# Editing a minibinder against phosphoglycolate phosphatase

Our target was phosphoglycolate phosphatase from Myxococcota.

Target sequence: MKLVLFDLDGTLLDTGALYAESYRRGFAEVLEAPPTWEEMLRRKPASERSFLVDWYGERQGALIHDAVVAAYDALAEELLGGFFEGVPEMLDALRGEGVRMGIVTGKSRRAYASTVRHARLEGFEVIVLEEDVPQPKPDPGGIRKALREMGADGEPGVYVGDTPMDVEAAHAAGLVAGAALWARAEADRAQIAARLGAAERGAEVWVLEHPADLLRRLGSS

Starting binder: MKKFLKLLKIIEKAKKSEREKAQIIMSAIMFIYNSENLEEIYKEYEKTGDYKKFKKELIEYLKS

This is the structural model for those sequences.
Amino acid sequence: MKLVLFDLDGTLLDTGALYAESYRRGFAEVLEAPPTWEEMLRRKPASERSFLVDWYGERQGALIHDAVVAAYDALAEELLGGFFEGVPEMLDALRGEGVRMGIVTGKSRRAYASTVRHARLEGFEVIVLEEDVPQPKPDPGGIRKALREMGADGEPGVYVGDTPMDVEAAHAAGLVAGAALWARAEADRAQIAARLGAAERGAEVWVLEHPADLLRRLGSS
Amino acid sequence: MKKFLKLLKIIEKAKKSEREKAQIIMSAIMFIYNSENLEEIYKEYEKTGDYKKFKKELIEYLKS
């Protein structure tokens, strides 16, 4: 039985601009000095809300997050990019072949609700959101929860995502990691492939330059 | 990518200095891309203060 779990943001849906502006507005509403881009990269935000609580504490982190998701909801119609090119065709093909699919995302329930008003997410047996687990990726808990709910503990499968934390979470859960590069600028793909493919501990990584590459890999495995 | 170009237009309309706009742009784009190429573009802007060149190179990167 073939099974694929997907990250959502940056893998299936083009939410980058929407999140970038939502965080900018959310930080600006609450903080006198929003974090610099260098600070964001150095500290490596783990998921939508949890890093805000980690960085700023429960009360201030929650205030920032409330502002972020309010901005997200207000901006979604304008700034949500929809599915990346080739993704709808990939999902249709997976459904047509009876591949079991789920979503495991660091996205909050509120942002998810806003997203699904603008983009149809059909054919996913399970959706695991940020609030559904105590720890964000790279912790494998979300992937493990999805597998349990699907009755697929111990079954072979692939987790497809676009960050090092996705690769690490997949491997910790015993899955193949599908490293999705199709959302990245062509100029950066070699660098990113090296970074994501360097997960060396004997665990398998599929470098996926195009959504159709997932279909090819599943057909040969 | 199309939506990020739209975001750049929104940022350009803000009543902010060129330096503030450059920081906002870098915050948005590095959160998404985390690219050495983008870091190099920003470092050149820091040296020269040439905001027009910064934007031109950024747009060329986004179209690649």

Every structure and binding effect here was inferred by computation, and none was observed in an experiment.

## The patch around target D188 and Q191

Let's begin in the binder's third helix, where step 1 made two edits, E36→D and Y42→R. E36 had rested against target Q191, and Y42 against target W37. The result was a better predicted binder, and it became the parent, the design on which further edits were made. D36 hydrogen-bonded to Q191 through both backbone and side chain, while R42 only grazed W37. Binder F31 also traded target P45 for A20. The shorter acid may have suited the glutamine's amide better, though this step alone could not separate the two edits.

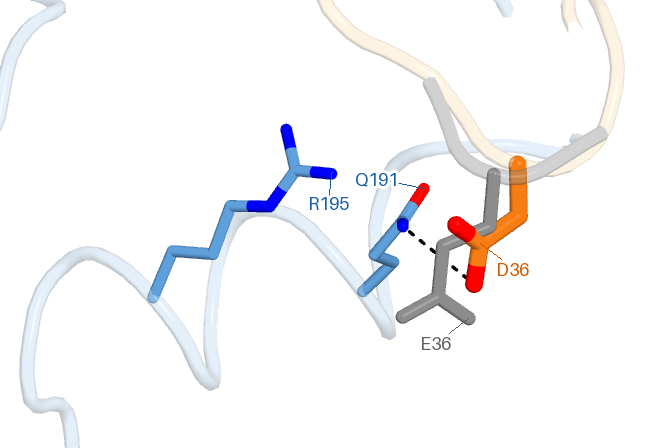
E36→D beside target Q191 and R195, with the old side chain in gray, the new one in orange and target residues in blue. Dashes in these pictures mark polar contacts in a single prediction; the text counts only contacts that most of the models share.

Step 2 was Y61→M, in the binder's fourth helix. The tyrosine had lain against target A185 and D188 and formed a hydrogen bond with D188. This edit was predicted to weaken binding greatly, so the parent stayed. The variant could not be placed reliably on the target. Methionine has neither the ring nor the hydroxyl, so an anchor was plausibly lost.

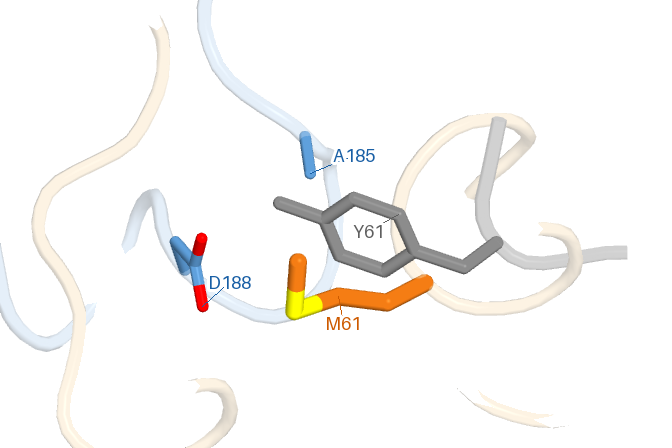
Y61→M with target A185 and D188.

## The stretches around target L79 and G16

Step 3 paired K3→R with E39→L. In the binder's first helix, K3 had hydrogen-bonded to the backbone of target E78 and run alongside L79, L80 and G81. Binder E39 had scarcely reached target W37. The pair gave a far poorer predicted binder and was dropped. With no trustworthy model of the complex, we cannot tell whether the bulkier arginine, the lost acid or both were responsible.

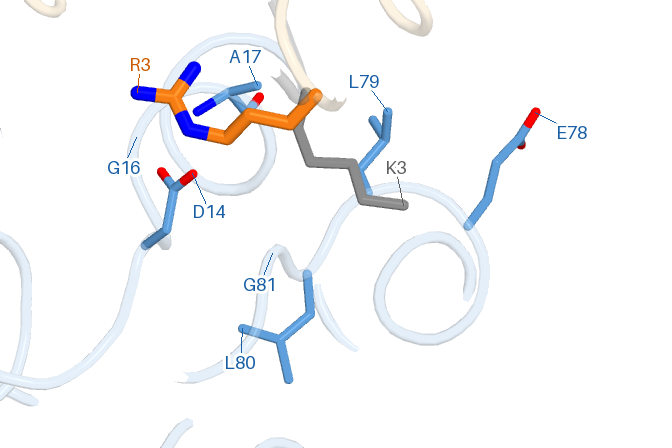
K3→R, laid onto the parent's pose, among target D14, G16, A17 and E78 to G81.

In step 4, the binder's second helix received Q23→K and I32→F. Q23 had no regular partner on the target, and I32 had touched target G16. Together the edits were predicted to strengthen binding, and both were carried forward. F32 spread across target G16, Y19 and A20, while K23 still had no partner. Binder F31 moved back from target A20 to P45, and binder N34 gained a backbone hydrogen bond to target R184. Glycine and alanine leave room for a broad ring, which makes F32 a tempting explanation, but it was never tested alone.

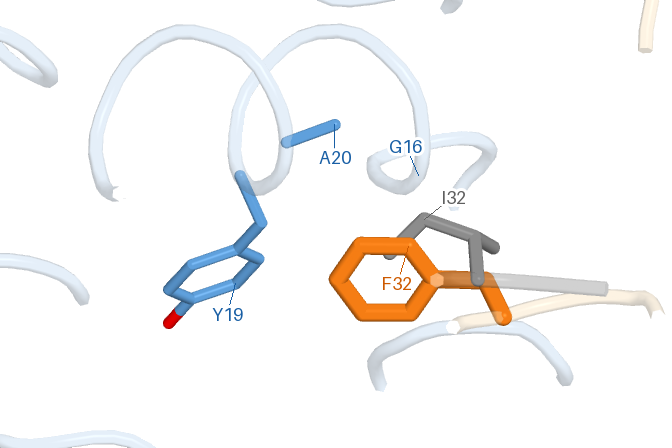
I32→F against target G16, Y19 and A20.

## Target D188 and the W37 surface

Step 5 combined S35→D and S64→H. In a binder loop, S35 had sat against target D188 and hydrogen-bonded to it, while S64, at the chain's end, had brushed target A185 and E186. This was a much poorer predicted binder, and neither edit was kept. No dependable bound arrangement emerged. The likely problem was an acid facing another acid where a hydrogen-bond donor had been, although the histidine may also have contributed.

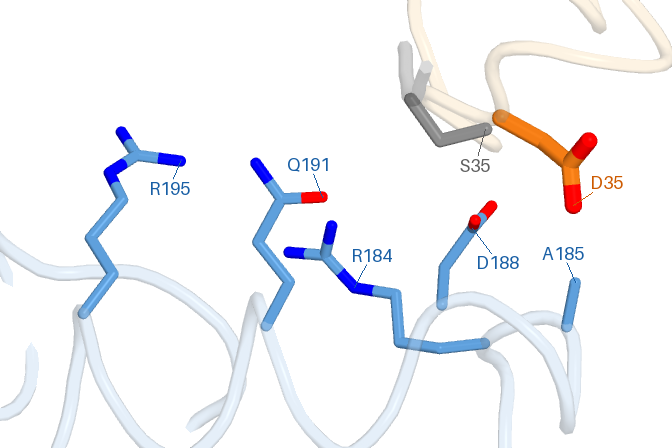
S35→D near target R184, A185, D188, Q191 and R195.

Step 6, R42→Y, restored the binder's original tyrosine. In this parent, R42 made no lasting contact with the target. Predicted binding was essentially unchanged, and arginine stayed. The tyrosine made no lasting contact either. Think back to step 1: this result suggests that its gain came mainly from D36.

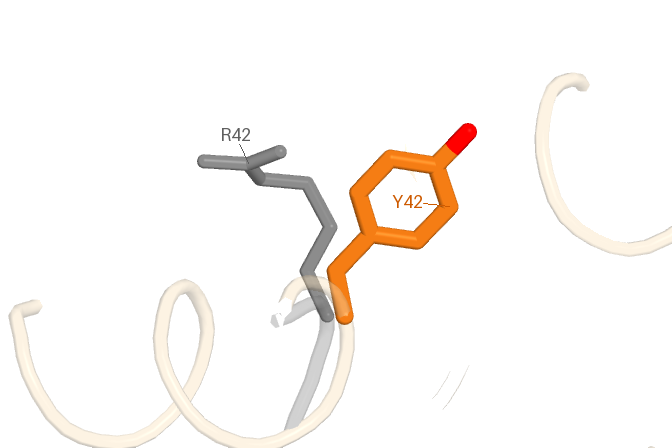
R42→Y, with no target residue near enough to be drawn.

Step 7 was M30→V, in the binder's second helix, where methionine had only skimmed target L41. The edit was predicted to weaken binding sharply and was discarded. Yet valine settled against target W37 and L41, and binder M1 picked up target A185, so the contacts did not explain the loss. Perhaps valine, which branches close to the backbone, supported the helix less well than methionine.

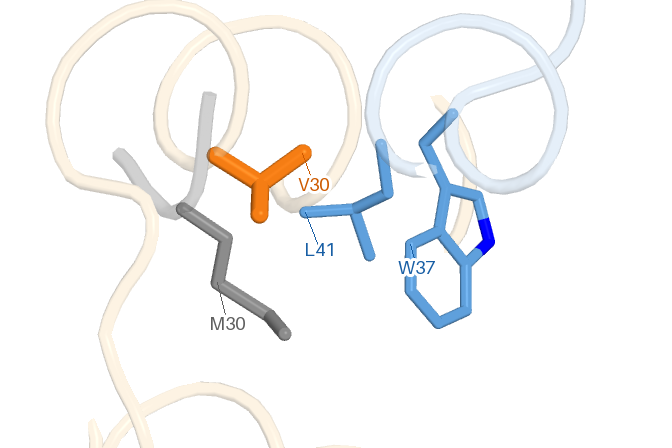
M30→V with target W37 and L41.

## Target R184 and Q191

Now move along that binder helix to step 8, Y33→L. The tyrosine had leaned on target R184 and made a backbone hydrogen bond to it. Leucine made a poorer predicted binder, so the parent stood. The backbone bond survived, but the packing against R184 went, as did that of binder F32 against target G16 and binder S35 against target D188. A flat ring can lie along an arginine, and this one may also have steadied its neighbours.

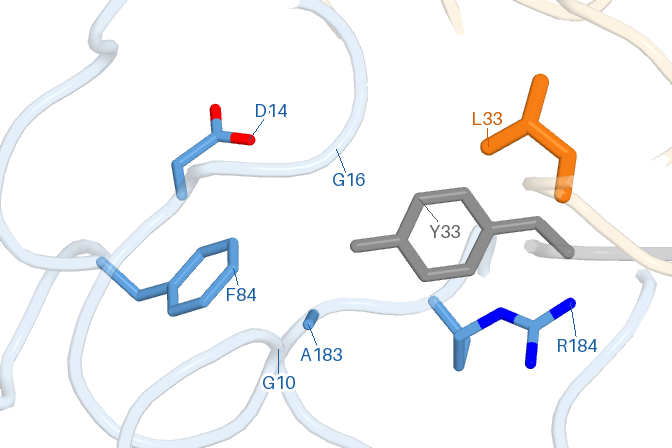
Y33→L among target G10, D14, G16, F84, A183 and R184.

Step 9 made Y33→L together with D50→N. The parent's Y33 still lay against target R184, while D50 sat in a binder loop with no consistent target contact. This pair too was predicted to weaken binding and was set aside. The same packing disappeared as in step 8, and binder S27 also lost target W37. N50 found no partner and apparently did little to offset the missing ring.

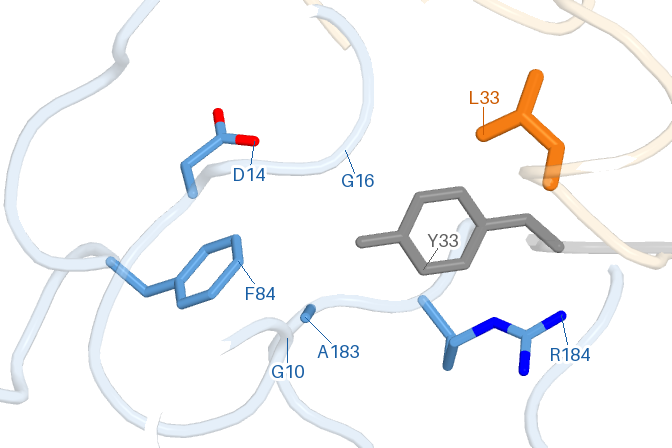
Y33→L in the two-edit variant, with target R184 and nearby G10, D14, G16, F84 and A183.

Step 10 was D36→G. Recall that this binder aspartate had packed against target Q191 and held it with backbone and side-chain hydrogen bonds. The glycine variant was a poorer predicted binder, and D36 was retained. Only the backbone bond remained, which supports a role for the aspartate side chain, though glycine may also have loosened the start of the third helix.

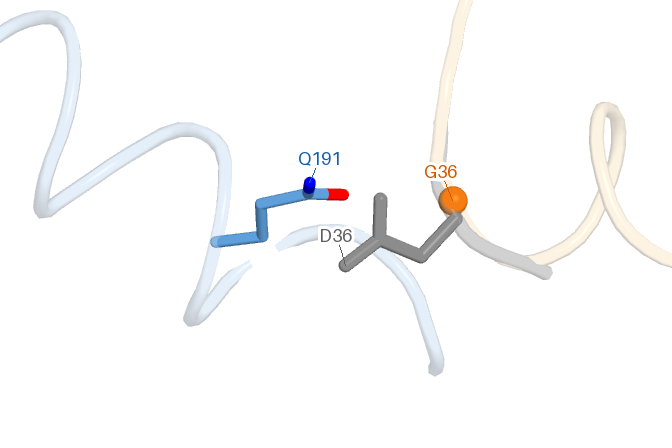
D36→G beside target Q191.

## The target helix from G16 to R24, and W37

Step 11 brought A28→M and M30→W into the binder's second helix. A28 had lightly touched target A20 and W37, and M30 had just reached target L41. Binding was predicted to weaken greatly, and the parent was kept. M28 lay against target A20, E21 and R24, and W30 against target W37. Notice that added contact again failed to account for the outcome. The larger side chains may have crowded the interface, but we cannot blame either one separately.

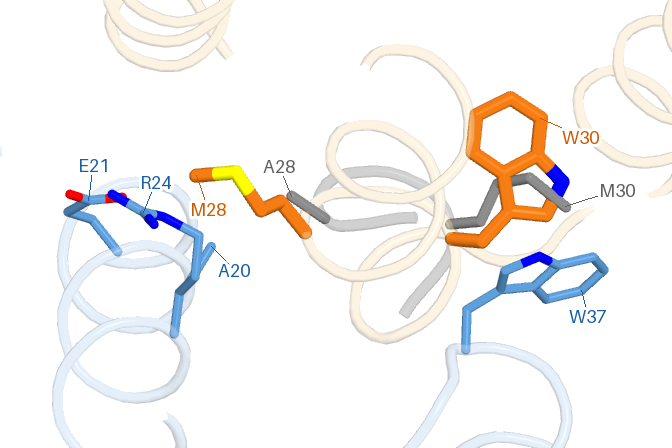
A28→M and M30→W with target A20, E21, R24 and W37.

Step 12, F4→Y, added a hydroxyl in the binder's first helix, where phenylalanine had rested on target G16 and A17. Tyrosine gave a better predicted binder, which became the parent. The ring kept its packing, and Y4 added hydrogen bonds to the backbone of both residues. Their small size probably left that backbone accessible, letting the hydroxyl find partners without displacing the ring.

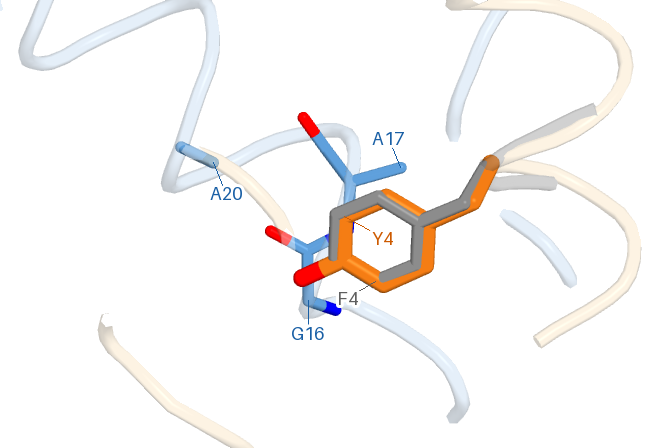
F4→Y at target G16, A17 and A20.

Step 13 was R42→I. In the current parent, this binder arginine lay against target W37. The variant was a far poorer predicted binder and went no further. Isoleucine still touched W37, and binder N34 gained target L41, but binder E46 came close to another acid, target E38. Binder Y4 lost its hydrogen bond to target A17, and binder K6 and S27 lost target L79 and W37, respectively. Since arginine and tyrosine had both been tolerated here, isoleucine's branching near the backbone may have disturbed the helix and shifted the binder.

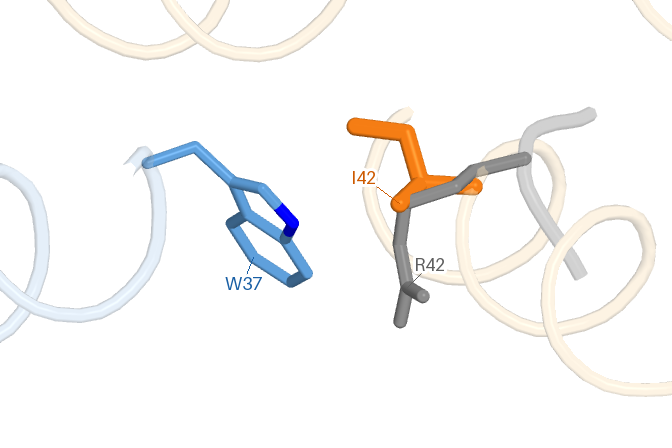
R42→I beside target W37.

Step 14 made A14→E in a binder loop, where alanine had no stable contact with the target. The edit was predicted to strengthen binding, and it joined the parent. The glutamate formed a salt bridge with target R24, although it also approached the negative charge of target E21. The attraction presumably outweighed the repulsion.

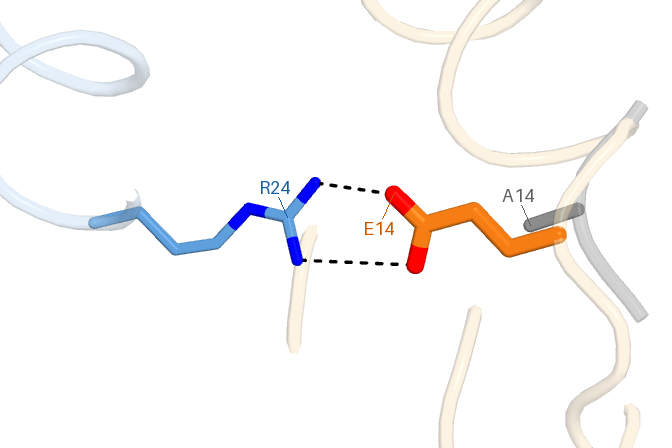
A14→E with target R24.

## The binder's fourth helix

Step 15, E60→K, reversed a charge next to binder Y61. E60 had made no sustained contact with the target. Predicted binding stayed about the same, and the edit was not adopted. Lysine found no partner either, which probably explains why the sign of the charge mattered so little.

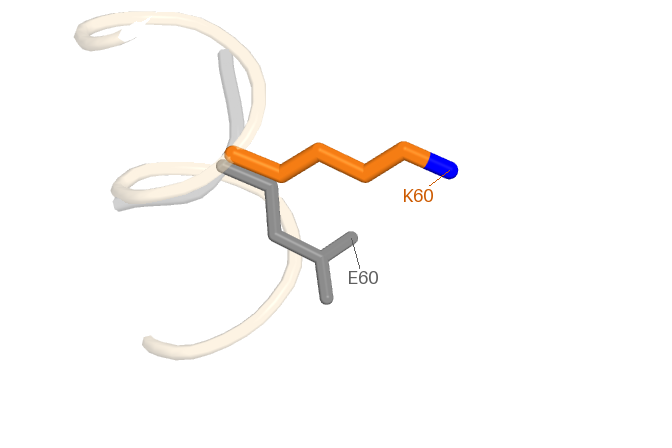
E60→K, with no target residue within drawing range.

## The whole interface

The best design was therefore the one from step 14. It carried F4→Y, A14→E, Q23→K, I32→F, E36→D and Y42→R, and it was a far better predicted binder than the start, with a confidently modelled interface.

Final binder: MKKYLKLLKIIEKEKKSEREKAKIIMSAIMFFYNSDNLEEIRKEYEKTGDYKKFKKELIEYLKS

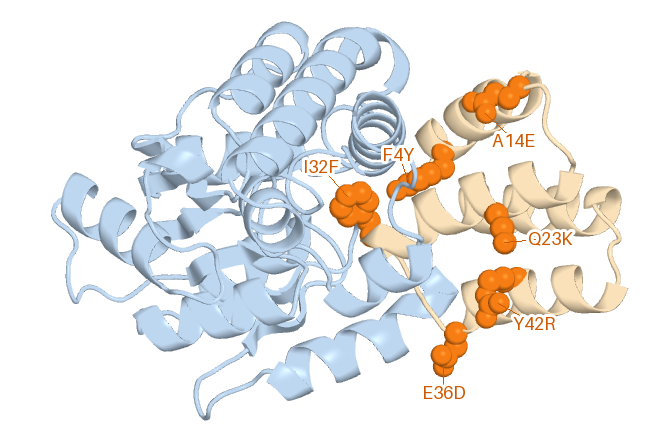
The final complex, with the target in pale blue, the binder in pale orange and side chains that differ from the start as orange spheres.

So what did this target want? Along its helix from G16 to A20, the predictions favored aromatic rings: a tyrosine at binder position 4 that could bond to the backbone, and probably a phenylalanine at 32, which arrived together with K23. They also favored an acid at binder position 14, within reach of target R24.

Around target R184, D188 and Q191, the predictions preferred tyrosine to leucine at binder position 33, tyrosine to methionine at 61, and the short, hydrogen-bonding aspartate at 36. The neutral polar binder residues S35 and N37 met target D188, and an acid at 35 looked risky, though it was tried only in a pair. With the same caveat, the predictions favored keeping binder K3 against the backbone of target E78.

Near target W37, they favored flexible methionine at binder position 30 and accepted arginine or tyrosine at 42. They argued against valine at 30, isoleucine at 42 and enlarging 28 and 30 together, even where those edits created new contacts.